# Refining a minibinder against MobA

The target is the molybdenum cofactor guanylyltransferase MobA from Pararhizobium: MTSNLYRGAIRPPGFILAGGLSSRMGTPKALVRLGGVTLLERVATRLSPQVSRLHLNWNGDVPPSGLAGFEPISDETGGHAGPLAGILTAMRHVARVYPETSHVVTVPIDAPFFPLDLVASLEAGLKGADDIAIAFSRDVMHPVFGLWPVSITDDLADFLMRDEKRRVRSFIERHTMRRIDFPIGDAAGEELDPFVNVNTPQELADVEQMLVGERKAAP

The starting design is a 64-residue minibinder: MSERFKEVLREFIHNLAFVFKAFKRFFQNGGKDTDDLSLDFFKKQFETRAEDAKRLIELEEEEQ

Structure prediction before any mutation:
Amino acid sequence: MTSNLYRGAIRPPGFILAGGLSSRMGTPKALVRLGGVTLLERVATRLSPQVSRLHLNWNGDVPPSGLAGFEPISDETGGHAGPLAGILTAMRHVARVYPETSHVVTVPIDAPFFPLDLVASLEAGLKGADDIAIAFSRDVMHPVFGLWPVSITDDLADFLMRDEKRRVRSFIERHTMRRIDFPIGDAAGEELDPFVNVNTPQELADVEQMLVGERKAAP
Amino acid sequence: MSERFKEVLREFIHNLAFVFKAFKRFFQNGGKDTDDLSLDFFKKQFETRAEDAKRLIELEEEEQ
């Protein structure tokens, strides 16, 4: 038995795995600006229309403010146990607060150009109530872009206690995974992978130059 | 009012406030569409908030 009648009318809740600890750029990555707008604001604006409710996983001392100033939901580990801890936080929150909800979607902060149909496509790939749906592009897994069944929350908690490396791929491999492939460059521009990361000062500078070019061309 | 309901209500309020903050920003920028903010974005958002409000009312009735 599944809640498979949630197509189109009821979207899953969504969590932004926003970190909150300092990045290599000296500021929490979510607060780094790209074209004048924080990565957190870009991700929040892009995910919000795809989910039933938007939630913020944040582990920093100072909560974000402004447009994306949601009340933070923090990991028990204080943000030092990697992305699986954030996924567990999302699953536990949904299990406790929204017991009729079967899945939660997560997105990271470091790829703010993810598809506008991300969540709909992940949902369409589900076949069973315990399936994980994961985004791929160019045959590359993007394991934090996932739609996670709440039913496996306890297994994730056990995995985090036992596995020294806490790799998202290793957890996924314990379960049924549905691979959802997303195209490159057909809708948003020929050479931009929608899952492109912004992790280094050079990558930030490169993307900023692309955004400046787009703004000048568009008016 | 249960602790769960209070949490659901608080999250409803935050998500509604997000839409109004986005709306304010959209018109402060001249009402011009972007990749993320457009009239279609707001149509979807207000439809979603209306469904969310219905679910909130149903939850309140169940807790009576």

The site on MobA spans a helical stretch from Glu41 to Pro49, a strand from Arg53 to His55, a loop around Phe70 and a patch from His93 to Glu100. The binder meets it with two helices and their connecting loop. All structures and interface effects described here are computed, not measured.

## Thr48Asn

The predicted effect is positive relative to the start. In the binder's second helix, Asn48 keeps threonine's hydrogen bond to MobA Arg11, adds one to the backbone of target Val51 and rests against neighboring Ser52. The longer amide probably reaches the backbone more easily. This design becomes the current lead.

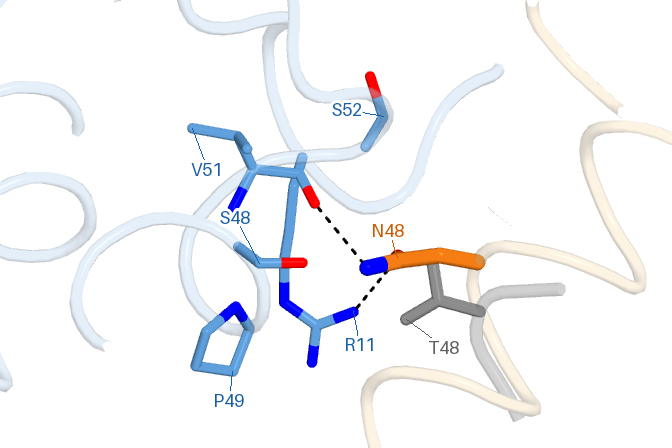
Thr48Asn, with the old side chain in gray, the new in orange and target residues, including Arg11, Val51 and Ser52, in blue. Throughout, dashed lines are the polar contacts of just the one model drawn; the text goes by what most predictions agree on, which may be fewer bonds.

## Glu11Asp, His14Phe and Arg55Tyr

This design outperforms the current lead in silico. In the first helix, Asp11 preserves hydrogen bonds to MobA His93 and Tyr98, while Phe14 leaves the target's Phe70 loop for its hydrophobic Leu54 and Leu67. In the second, Tyr55 stays against target Tyr98 and replaces a salt bridge to Glu100 with packing and a hydrogen bond. Any of these changes could be responsible, and all carry forward.

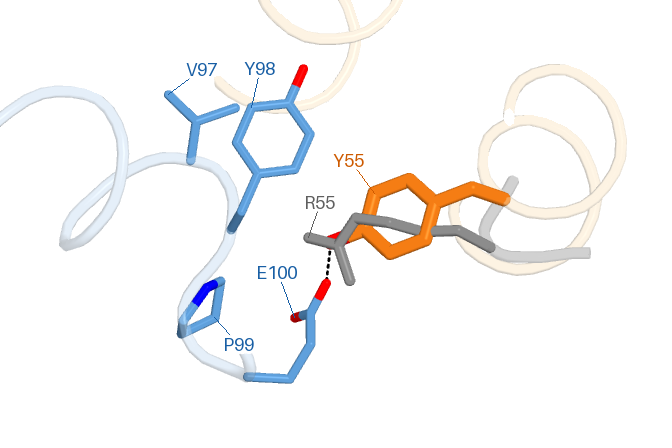
Arg55Tyr beside MobA Tyr98 and Glu100.

## Arg4Leu, Phe14Ile and Phe18Tyr

The result is a large predicted loss, and the binder cannot be placed reliably. In the current lead, Arg4 bonds to the backbone of MobA Val97 and pairs with its Glu100, which a leucine side chain cannot do. Both phenylalanines touch target Leu54, so packing may suffer too.

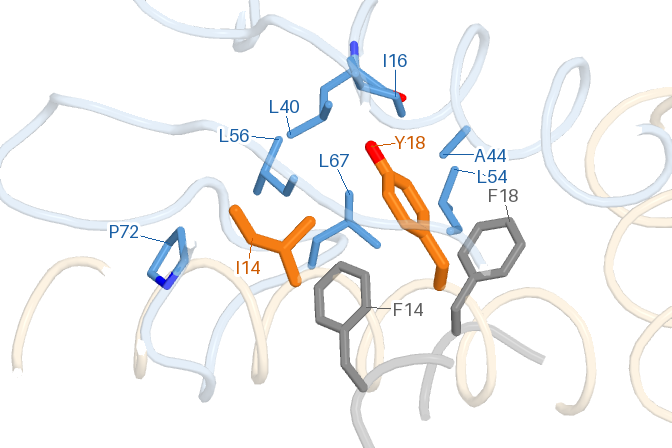
Phe18Tyr and Phe14Ile, overlaid on the earlier pose, near MobA Ala44, Leu54 and Leu67.

## Arg49Met

This change is predicted to weaken binding greatly. Arg49, in the second helix, hydrogen-bonds to the backbone of MobA Ser52, whereas methionine finds no lasting contact. The missing donor is a plausible cause, although binder Arg4 also loses its salt bridge.

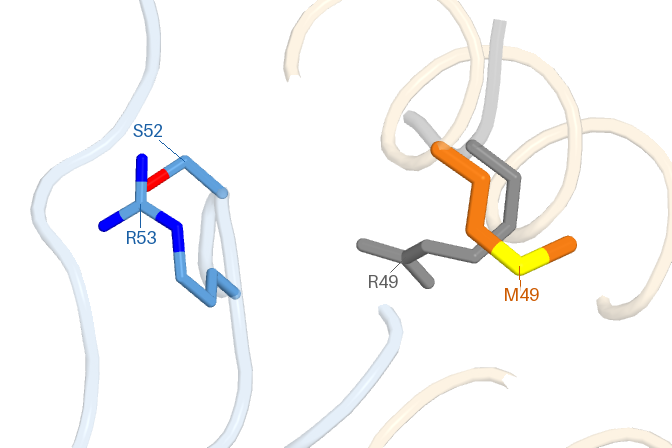
Arg49Met beside MobA Ser52 and Arg53.

## Asp36Gln, Arg49Asn and Asp52Trp

The design ranks far below the current lead. In the binder's loop, Gln36 gives up salt bridges to MobA Arg42 and Arg46 and touches Leu116 instead. Asn49 loses the bond to target Ser52, and Trp52 lies against target Arg53 without pairing with its charge. These arginines seem to favor acidic partners, though losing Arg49 could itself explain the drop.

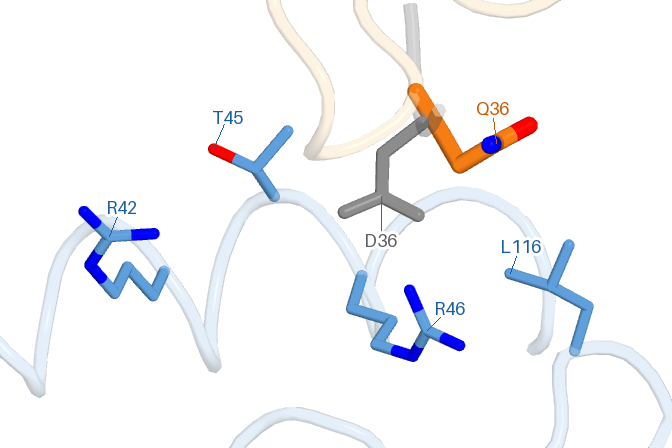
Asp36Gln with MobA Arg42, Arg46 and Leu116.

## Arg25His, Gln45Asn and Asn48Asp

The predicted effect is strongly negative, with no dependable model of the complex. In the current lead, Arg25 pairs with MobA Glu41, Gln45 bonds to target Ser48, and Asn48 to the backbone of target Val51. Shorter side chains at 25 and 45 may not reach, and aspartate lacks asparagine's hydrogen-bond donor.

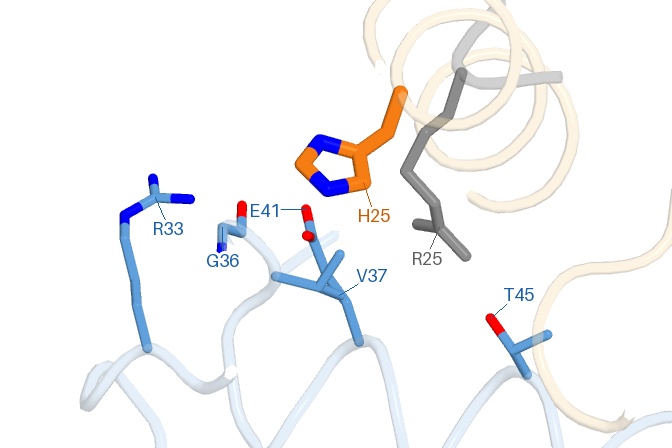
Arg25His near MobA Val37, Glu41 and Thr45.

## Arg10His, Asp11Val and Phe18Asp

This combination underperforms badly in silico and leaves the binder's position uncertain. Arg10 only grazes MobA, but Asp11 bonds to target His93 and Tyr98, and Phe18 sits among target Ala44, Leu54 and Leu67. Valine cannot keep those bonds, and a charge in that nonpolar patch is probably costly.

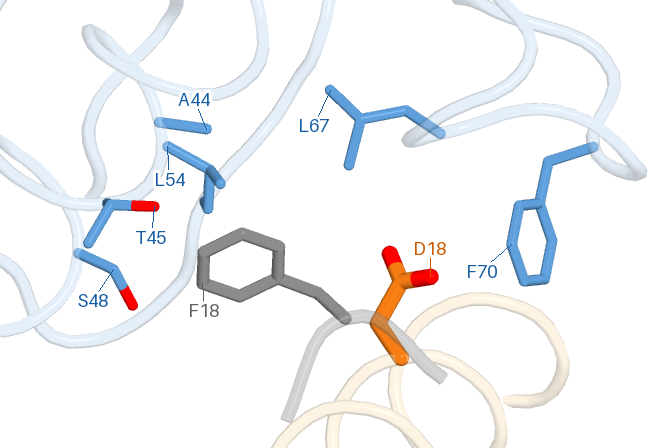
Phe18Asp, overlaid on the earlier pose, among MobA Ala44, Leu54 and Phe70.

## Phe18Tyr, Gln45Asp and Arg49Asp

A large predicted loss follows, with no trustworthy arrangement to inspect. Tyr18 may push a hydroxyl into a largely nonpolar patch, while the aspartates may disrupt the second helix's hydrogen bonds to MobA Ser48 and Ser52. The current lead stands.

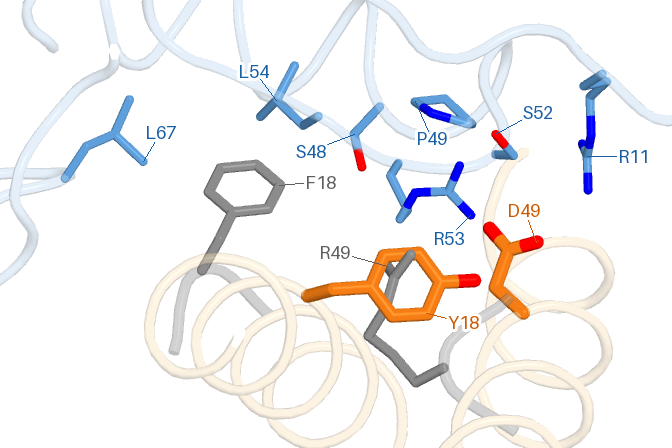
Phe18Tyr and Arg49Asp, overlaid on the earlier pose, near MobA Ser52, Arg53 and Leu54.

## Phe14Asp, Phe27Lys and Phe41Trp

Together these changes are predicted to strengthen binding. Asp14 leaves the target's leucines to lie against its Phe70 and hydrogen-bond to the Glu71 backbone. Binder Phe18 also gains contact with that loop. In the second helix, Trp41 keeps the packing against MobA Thr45 and Pro49, extends it to Ser48 and bonds to the Thr45 backbone, presumably through the ring NH that phenylalanine lacks. Position 27 has no persistent target contact before or after. The contributions cannot be separated, and this design becomes the current lead.

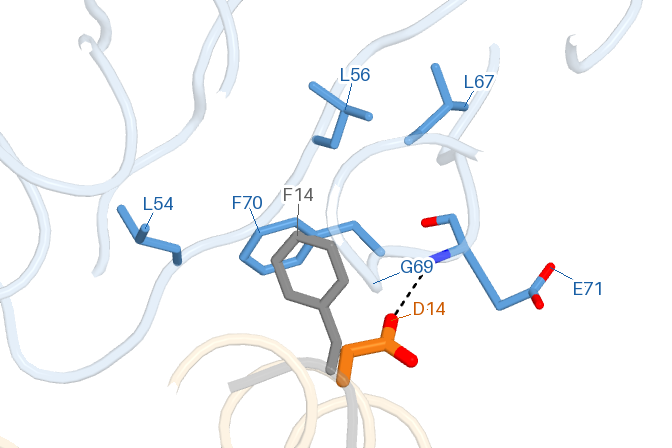
Phe14Asp with MobA Leu54, Leu67, Phe70 and Glu71.

## Val8Trp

This design ranks far lower than the current lead. Val8, in the first helix, touches MobA Tyr98. Tryptophan reaches target Arg53 and Val97 as well, but binder Tyr55 loses its packing with Tyr98, Arg4 loses its salt bridge, and Arg49 nears the like charge of target Arg53. The bulky ring appears to gain contacts at the expense of other residues.

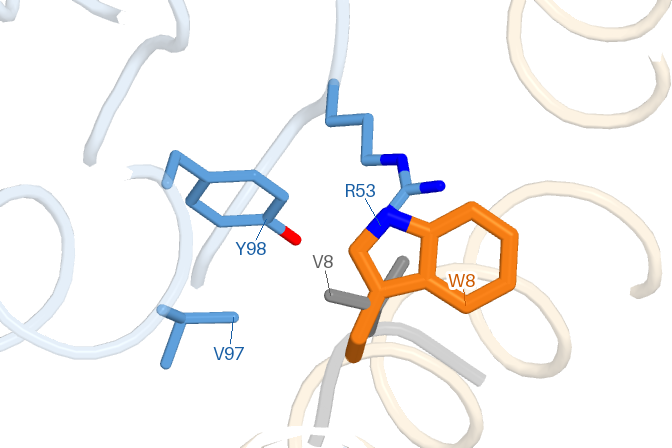
Val8Trp beside MobA Arg53, Val97 and Tyr98.

## Phe18Leu, Arg25Leu and Leu37Lys

Binding is predicted to weaken sharply. Phe18 spans MobA Ala44, Thr45, Ala68 and Phe70, whereas Leu18 touches only target Leu54. Binder positions 25 and 37 both lose their hold on target Thr45, so reduced contact with that helix is a likely cause.

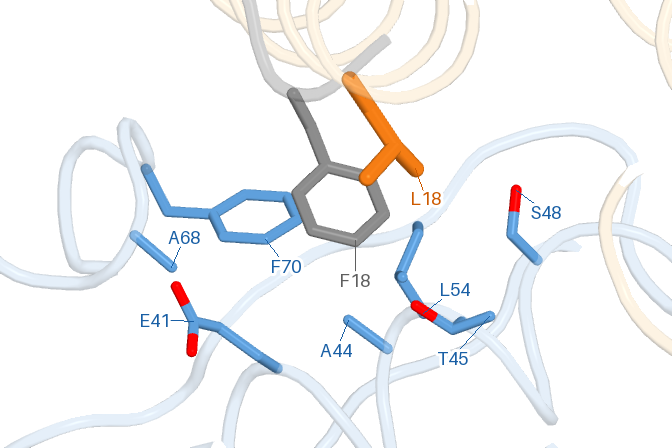
Phe18Leu among MobA Ala44, Thr45, Leu54 and Phe70.

## Phe18Ile

The predicted effect is negative. Ile18 touches MobA Leu54 and Phe70 but gives up its Ala44, Thr45 and Ala68. This isolated change suggests that hydrophobicity is not enough, and that the broad ring better bridges the target's helix and loop.

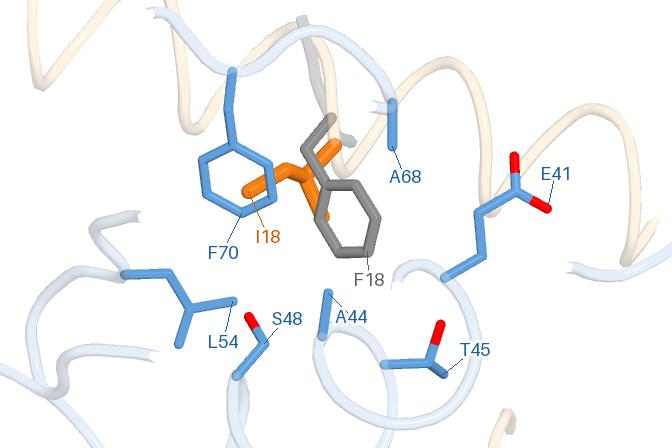
Phe18Ile among MobA Ala44, Thr45, Leu54 and Phe70.

## Arg4Lys, Asp11Phe and Phe18Tyr

The design underperforms by a wide margin in silico, and its placement is unresolved. Phe11 cannot reproduce aspartate's bonds to MobA His93 and Tyr98, and Lys4 may not match arginine's contacts around target Val97. Tyr18 again accompanies a loss, though only alongside other changes.

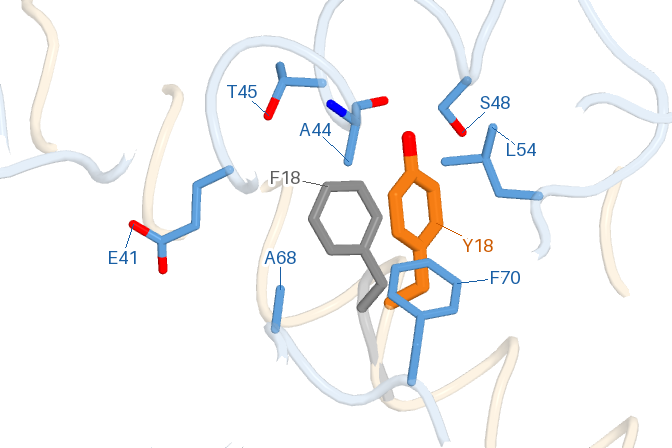
Phe18Tyr, overlaid on the earlier pose, near MobA Ala44, Thr45 and Phe70.

## Asp11Leu, Asp14Tyr and Lys21Leu

These first-helix changes bring a large predicted loss, without a reliable structure to explain it. They remove the carboxylates that bond to MobA His93, Tyr98 and the Glu71 backbone, plus a lysine lying against target Ala68 and Gly69. More hydrophobic side chains probably cannot replace those polar interactions.

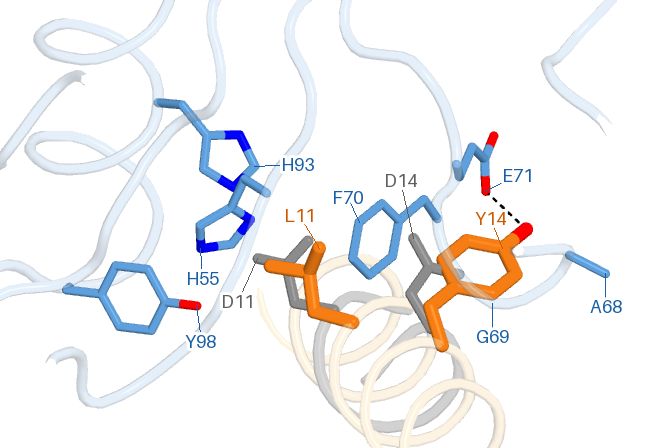
Asp11Leu and Asp14Tyr near MobA Glu71, His93 and Tyr98.

## Asp11Glu, Ala17Lys and Arg25Lys

This design ranks far lower and has no well-defined docking position. Lys17 adds bulk and charge where alanine just brushes MobA Gly69, and Lys25 may lose arginine's bond to target Thr45. Glu11 bonds to target His93 and Tyr98 in the starting design, as Asp11 does now, so the contacts leave the cause unclear.

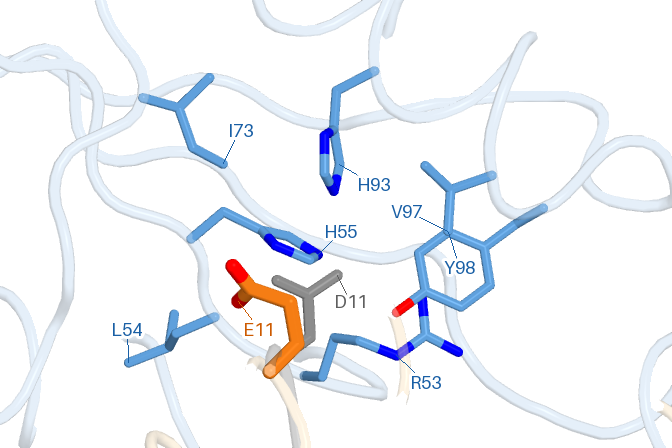
Asp11Glu, overlaid on the earlier pose, near MobA His55, His93 and Tyr98.

## The final design

The best design carries Glu11Asp, His14Asp, Phe27Lys, Phe41Trp, Thr48Asn and Arg55Tyr. It ranks far higher than the start, and its interface is confidently predicted.

Its sequence is: MSERFKEVLRDFIDNLAFVFKAFKRFKQNGGKDTDDLSLDWFKKQFENRAEDAKYLIELEEEEQ

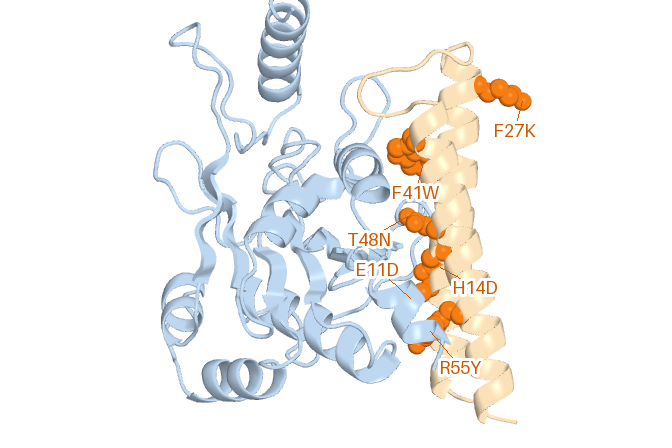
The final complex, with MobA in pale blue, the binder in pale orange and side chains that differ from the start as orange spheres.

## What MobA wants from a binder

The predictions favor aromatic packing surrounded by well-placed polar groups. Single changes give the clearest evidence: phenylalanine at binder position 18 between the target's Thr45 helix and Phe70 loop, the donors Asn48 and Arg49 facing the backbone of target Val51 and Ser52, and a compact side chain at 8.

Combined changes support, less directly, aspartate at 11 for MobA His93 and Tyr98, and acids at 36 and 52 for its Arg46 and Arg53. The best design also uses Arg4, Arg25, and rings that both pack and hydrogen-bond at 41 and 55. Position 14 appears more adaptable, since both phenylalanine and aspartate occur in improved designs.

The predictions disfavor tryptophan at 8, an aliphatic replacement for Phe18, the loss of Arg49, and combinations that trade hydrogen bonds or salt bridges for hydrophobic bulk.